Residue-by-residue edits to a minibinder against a WbqC family protein

Target, a WbqC family protein from Rhodospirillaceae bacterium (possibly one domain of it): MTVVAVMQPYFMPYAGYFRLFAAADLVAIFDCVQFPRRGWVHRNRLPSRKGEAEWLTLPLQKVRTSTQISNLRFTRDAPAEMVRRIHKFPSLDNCPLDLLSTIQDTTPPVTEYLETTLGLTCHMLNLPFVTVRTSTLDISPSLKGIDRVIAIAKNLGAKSYLNVQGGRNIYATDAFETRGISLRFLNDWQGSNWSLLHRLSCEPADKIATEIRAQS
Starting binder, a 68-residue minibinder: MTEEELLKLIADFLKKLFKELEEGKNIIDIMLELYEFYEKNKISPKIFKILYKIALIAYRIKKKLKKK

Every structure and every outcome here is computed by a structure prediction model; nothing has been measured in an assay.

The site on the target is mostly helical. Pro79, Ala80, Val83, Leu92, Leu97 and Leu100 give it a greasy surface, with Arg76, Arg84, His87, Asp93, Asp98, Gln104 and Thr107 adding charge and polarity. The binder covers it with its second and third helices. From helix 2, Ile27, Ile28, Met31, Leu32, Tyr35 and Tyr38 face the target. From helix 3 come Pro45, Phe48, Lys49, Tyr52, Leu56, Tyr59 and Arg60, the last of which forms a salt bridge with the target's Asp98. Each mutant below is compared with the baseline, meaning the best design so far.

The first mutant carries two edits, methionine 31 to tyrosine and phenylalanine 48 to tryptophan. Met31 sits against the target's Val83 and Leu100, and Phe48 against Pro79, Ala80 and Val83. The pair is predicted to impair binding, so the baseline stays. The model settles on no reliable pose, so there are no new contacts to read. Both edits add bulk at packed positions, which may be hard to fit.

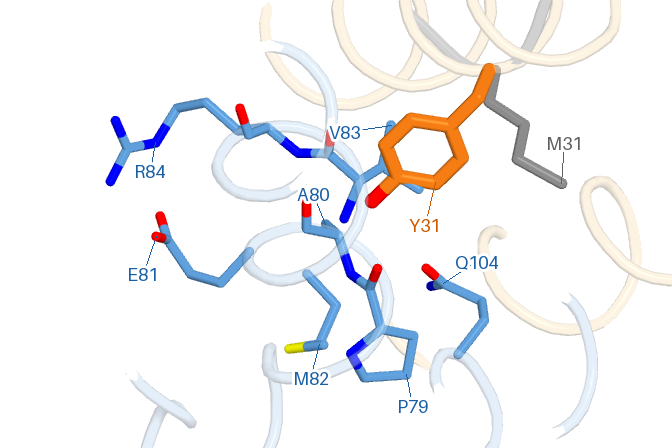
Close-up of methionine 31 to tyrosine, old side chain gray and new one orange, with target residues Pro79, Ala80, Val83, Arg84 and Gln104 among those in blue. In every panel, a dashed line is a polar contact in that particular model; the text follows the consensus of the predictions, so the two can differ.

The next mutant pairs lysine 49 to phenylalanine with tyrosine 59 to isoleucine, both on helix 3. Lys49 touches Pro79 and hydrogen-bonds to Thr107; Tyr59 rests on Leu97. This mutant is expected to reduce affinity and is dropped. Again the predicted pose is unreliable. Phenylalanine cannot replace lysine's hydrogen bond, which may contribute, but the two edits can't be separated.

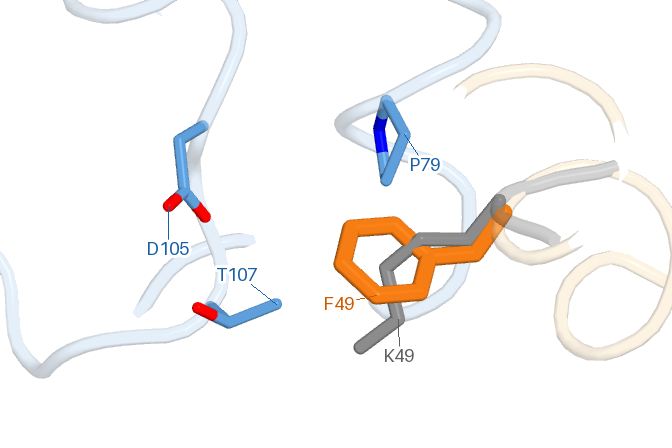
Close-up of lysine 49 to phenylalanine, with target residues Pro79, Asp105 and Thr107.

Now helix 2: methionine 31 to leucine, with tyrosine 35 to lysine. Met31 still lies on Val83 and Leu100, while Tyr35 covers Ala80 and Arg84. Binding is predicted to be strongly impaired, and the baseline is kept. No trustworthy pose emerges. A likely contributor is lysine's positive charge, poorly suited to a spot beside Arg84.

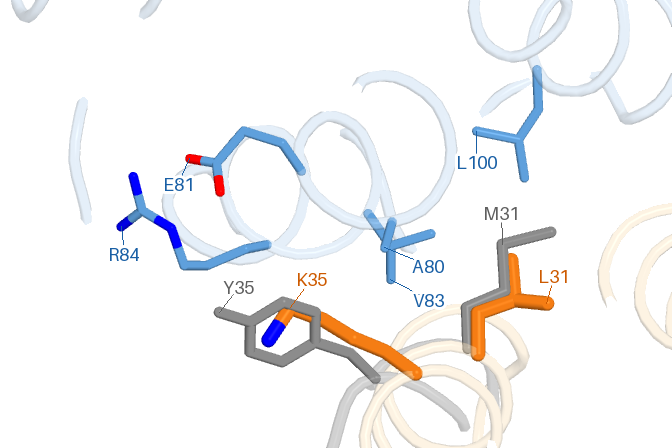
Close-up of tyrosine 35 to lysine and methionine 31 to leucine, with target residues Ala80, Glu81, Val83, Arg84 and Leu100.

Another helix 3 pair follows: phenylalanine 48 to methionine and lysine 49 to arginine. Phe48 packs against Pro79, Ala80 and Val83, and Lys49 has its contact with Pro79 and hydrogen bond to Thr107. The mutant is expected to reduce affinity by a large margin and is not carried forward. The model gives no dependable pose. Since arginine keeps the positive charge, losing the aromatic ring at 48 is one suspect, though not an isolated one.

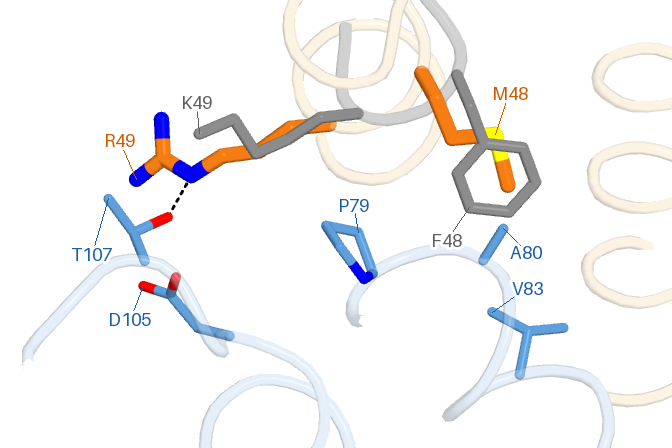
Close-up of phenylalanine 48 to methionine and lysine 49 to arginine, with target residues Pro79, Ala80, Val83, Asp105 and Thr107.

Here the edits are phenylalanine 48 to tyrosine and tyrosine 52 to phenylalanine, which moves a hydroxyl from one position to the other. Phe48 has its three greasy neighbors, and Tyr52 lies against Gln104. The swap is predicted to impair binding, leaving the baseline unchanged. The binder shifts to a different pose, in which Tyr48 hydrogen-bonds to Gln104 and Phe52 packs against Leu100, Ser101 and Gln104. Tyr48 no longer covers Pro79, Ala80 and Val83, perhaps because its hydroxyl suits that greasy patch less well.

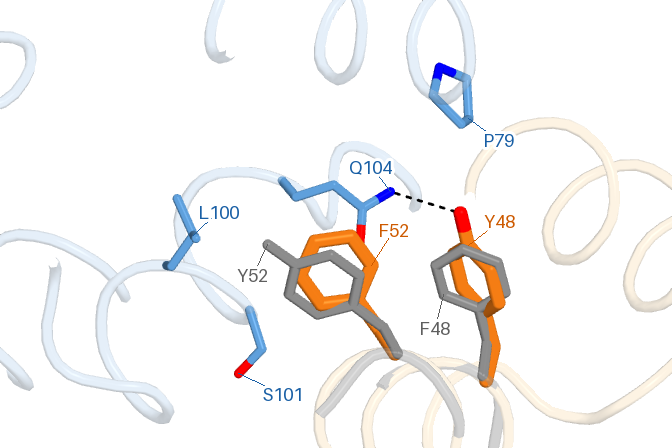
Close-up of tyrosine 52 to phenylalanine and phenylalanine 48 to tyrosine, with target residues Pro79, Leu100, Ser101 and Gln104.

A single edit comes next, lysine 49 to tryptophan. The lysine touches Pro79 and hydrogen-bonds to Thr107. The edit is expected to enhance affinity, and this mutant becomes the baseline. Trp49 reaches Pro79, Gln104, Asp105 and Thr107, while Ile27 loses its contact with Leu100. The large side chain's wider coverage probably outweighs the lost hydrogen bond.

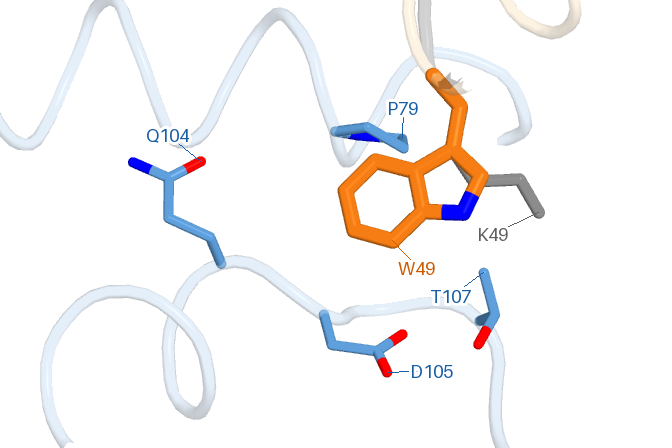
Close-up of lysine 49 to tryptophan, with target residues Pro79, Gln104, Asp105 and Thr107.

With Trp49 in place, the next edit is lysine 46 to glutamate, near the start of helix 3. Lys46 has no steady contact with the target. The edit is predicted to improve binding by a large margin, and glutamate 46 joins the baseline. It forms a salt bridge with the target's Arg76. The simplest reading is charge: a positive side chain near an arginine gives way to a negative one.

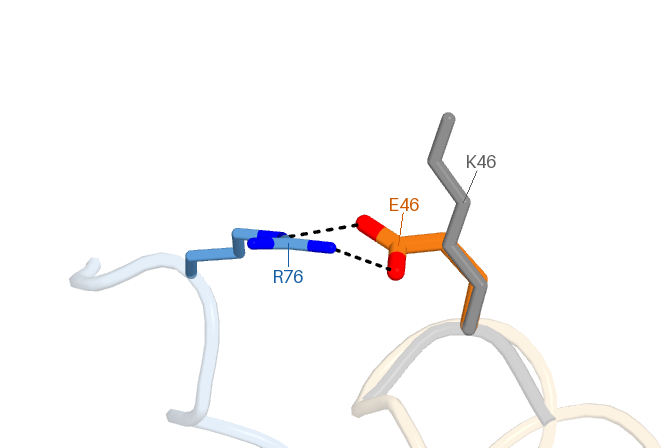
Close-up of lysine 46 to glutamate, with target residue Arg76.

Back on helix 2, the edit is methionine 31 to isoleucine, alone. In the current baseline Met31 touches only Val83. This mutant is expected to reduce affinity sharply and is set aside. Ile31 still meets Val83, but Ile28 loses Leu100 and Leu56 loses Ser101. Those losses point the right way, yet they don't fully explain so large a drop.

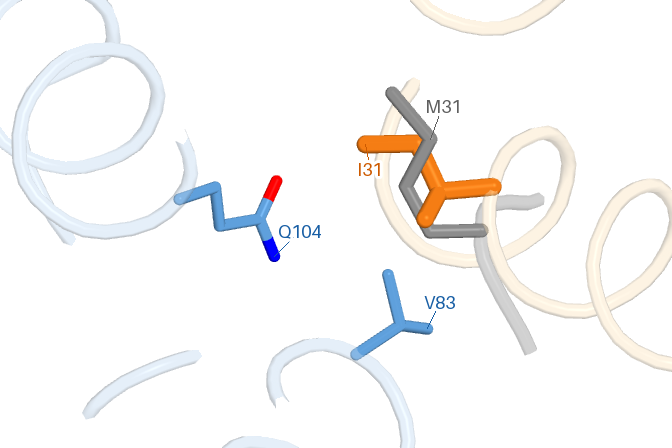
Close-up of methionine 31 to isoleucine, with target residues Val83 and Gln104.

Tyrosine 38 to leucine is also a lone edit. Tyr38, toward the end of helix 2, packs against Ala80. Binding is predicted to be greatly impaired, so tyrosine stays. The model finds no convincing pose. Leucine is greasy too, which suggests that the tyrosine's aromatic ring, its hydroxyl or both matter here.

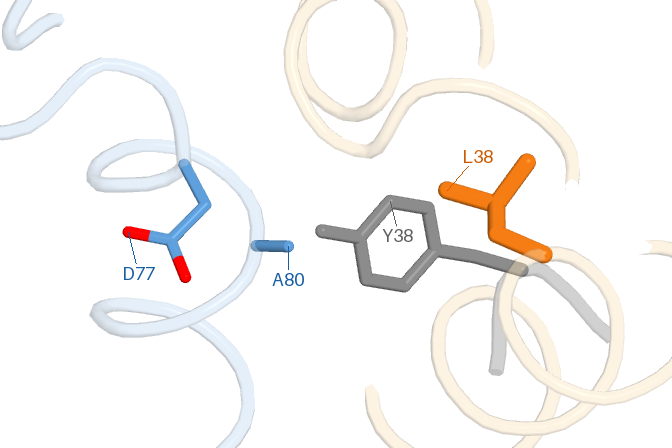
Close-up of tyrosine 38 to leucine, with target residues Asp77 and Ala80.

This mutant joins methionine 31 to phenylalanine with tyrosine 52 to serine. Met31 touches Val83; Tyr52 packs against Gln104 and hydrogen-bonds to it. The pair is expected to reduce affinity, and the baseline holds. Phe31 gains ground, meeting Val83, Ile86, Leu100 and Gln104, and Ile27 regains Leu100. But Ser52 has no steady contact, Trp49 loses Gln104, Leu56 loses Leu97, and Arg60 loses its hydrogen bond to Ser101. Serine is probably too small to fill tyrosine's place.

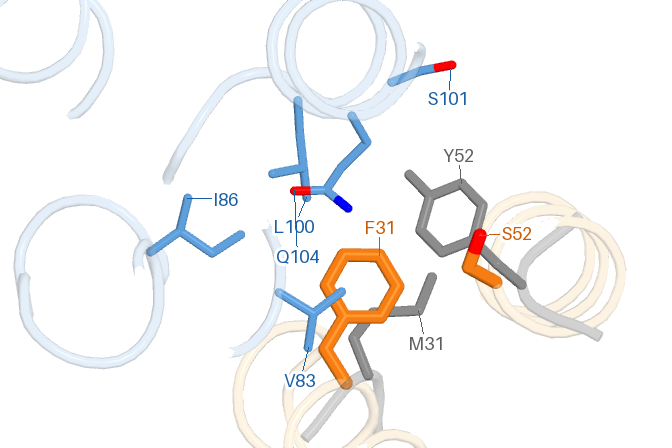
Close-up of methionine 31 to phenylalanine and tyrosine 52 to serine, with target residues Val83, Ile86, Leu100, Ser101 and Gln104.

Two neighbors on helix 2 change together: methionine 31 to alanine and leucine 32 to tyrosine. Met31 lies on Val83 and Leu32 on His87. The pair is predicted to improve binding, and both edits enter the baseline. Ala31 keeps Val83, while Tyr32 covers Arg84 as well as His87. Asp29 gains a hydrogen bond to His87, though it also sits near the like-charged Asp93, and Tyr52 loses its hydrogen bond to Gln104. Tyrosine's larger reach may help, but neither edit is tested alone.

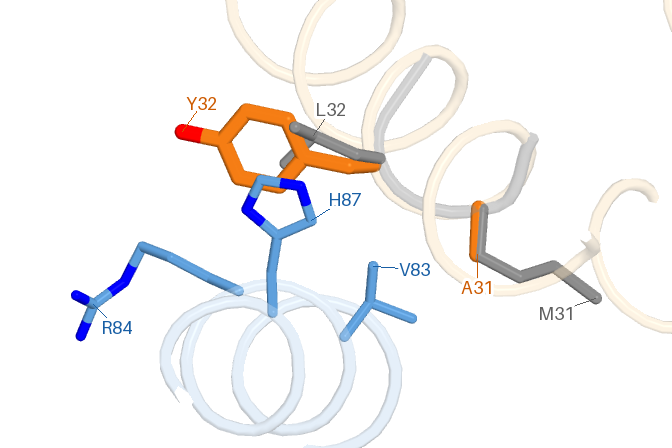
Close-up of leucine 32 to tyrosine and methionine 31 to alanine, with target residues Val83, Arg84 and His87.

Isoleucine 30 to valine is a small trim on helix 2, at a residue with no steady target contact. It is expected to leave affinity about the same, and the baseline keeps isoleucine. Val30 makes no steady contact either, which fits the flat result.

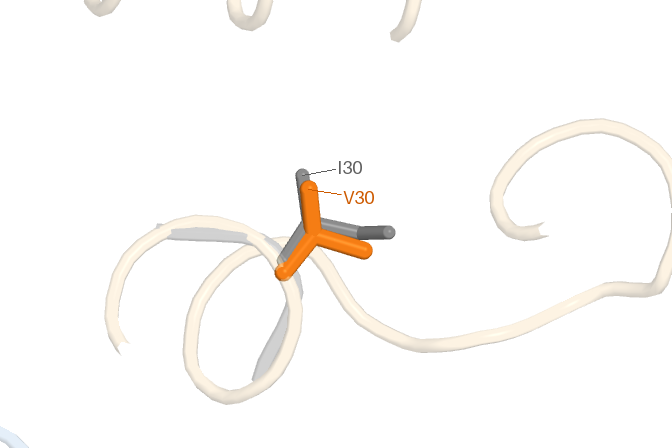
Close-up of isoleucine 30 to valine, with no target residue close enough to be drawn.

Next come tryptophan 49 to glutamine and lysine 63 to glutamate. Trp49 covers Pro79, Gln104, Asp105 and Thr107; Lys63 has no steady contact. Predicted binding hardly moves, and neither edit is adopted. Gln49 keeps Pro79 and hydrogen-bonds to Thr107, while Glu63 touches nothing steadily. The polar hydrogen bond may make up for the lost coverage, though the second edit clouds the comparison.

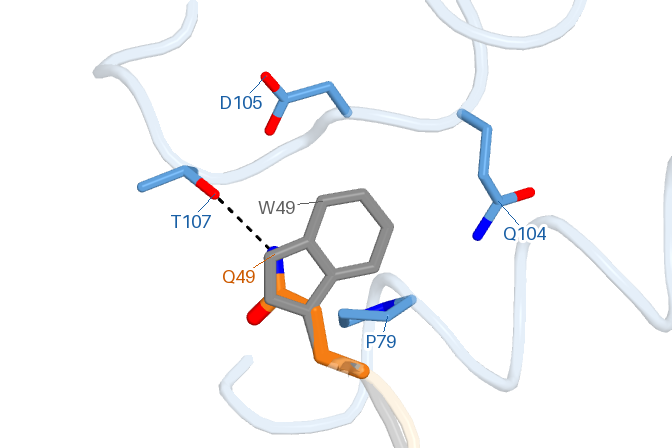
Close-up of tryptophan 49 to glutamine, with target residues Pro79, Gln104, Asp105 and Thr107.

Serine 44 to glutamate falls in the loop before helix 3, where the serine only grazes Arg76. The edit is expected to make little difference to affinity, and serine is retained. Glu44 does form a salt bridge with Arg76. That arginine already has an acidic partner in Glu46, so a second may add little.

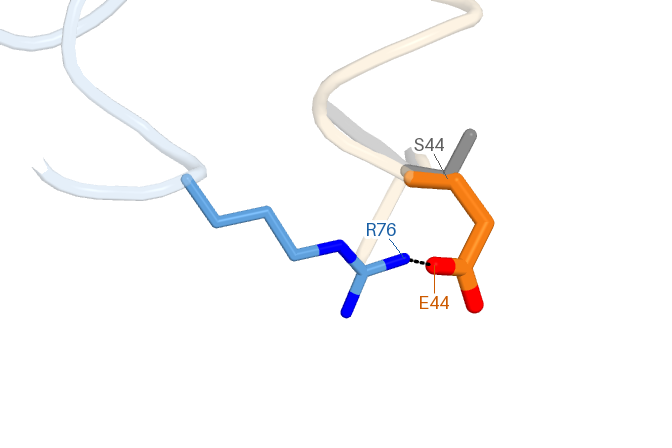
Close-up of serine 44 to glutamate, with target residue Arg76.

Aspartate 29 to glutamate is paired with tyrosine 52 to leucine. Asp29 hydrogen-bonds to His87 close to Asp93, and Tyr52 packs against Val83 and Gln104. The pair is predicted to bind about as well as the baseline, which stands. Glu29 and Leu52 repeat the contacts of the residues they replace. Asn26 gains a hydrogen bond to the backbone of Asp93, but Leu56 loses Leu97 and Ser101, and Arg60 loses its hydrogen bond to Ser101. These gains and losses may roughly cancel.

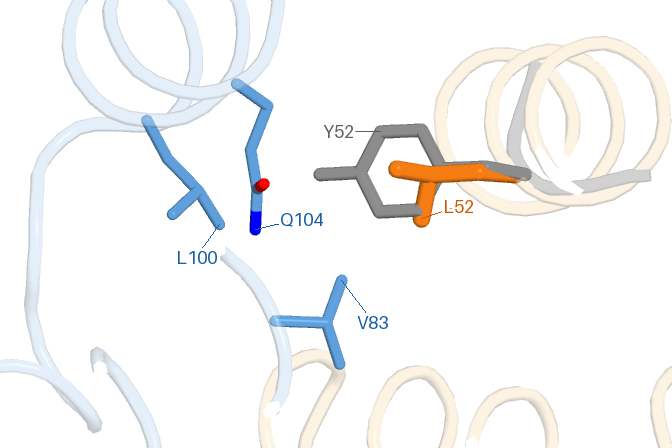
Close-up of tyrosine 52 to leucine, with target residues Val83, Leu100 and Gln104.

The best design therefore carries tryptophan 49, glutamate 46, alanine 31 and tyrosine 32, and is predicted to bind far better than the starting binder.

Best binder: MTEEELLKLIADFLKKLFKELEEGKNIIDIAYELYEFYEKNKISPEIFWILYKIALIAYRIKKKLKKK

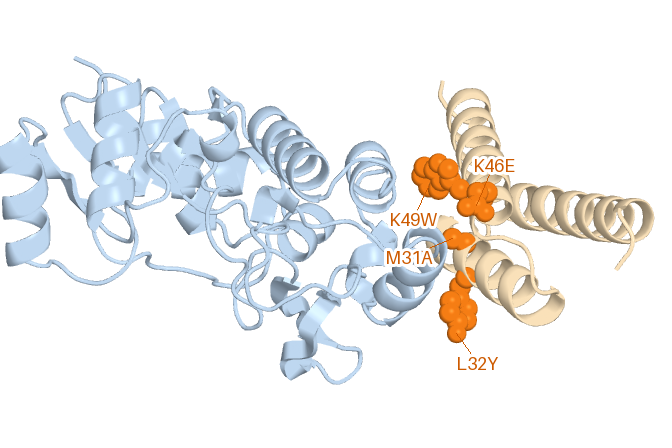
The whole final complex, target pale blue and binder pale orange, with the side chains that differ from the start shown as orange spheres.

So what does this target want from a binder? The predictions most clearly favor an acidic side chain at position 46, facing Arg76; a second acid at 44 adds little. They also favor tyrosine at 38 over leucine. Position 49 accepts tryptophan, which beats lysine, and perhaps glutamine; phenylalanine and arginine appear only in losing pairs. At 31, isoleucine alone is unfavorable, and alanine does well alongside tyrosine 32, so a small residue there beside a broad aromatic one is a reasonable choice. Phenylalanine is the safe option at 48, since every pair that replaces it is predicted to do worse, though none isolates it. Position 52 seems to need a side chain with some size: leucine holds up in a pair, while serine sits in a losing one. Keep tyrosine 35 by Arg84, where a positive charge looks risky, and tyrosine 59 on Leu97. Arginine 60, never varied, pairs sensibly with Asp98.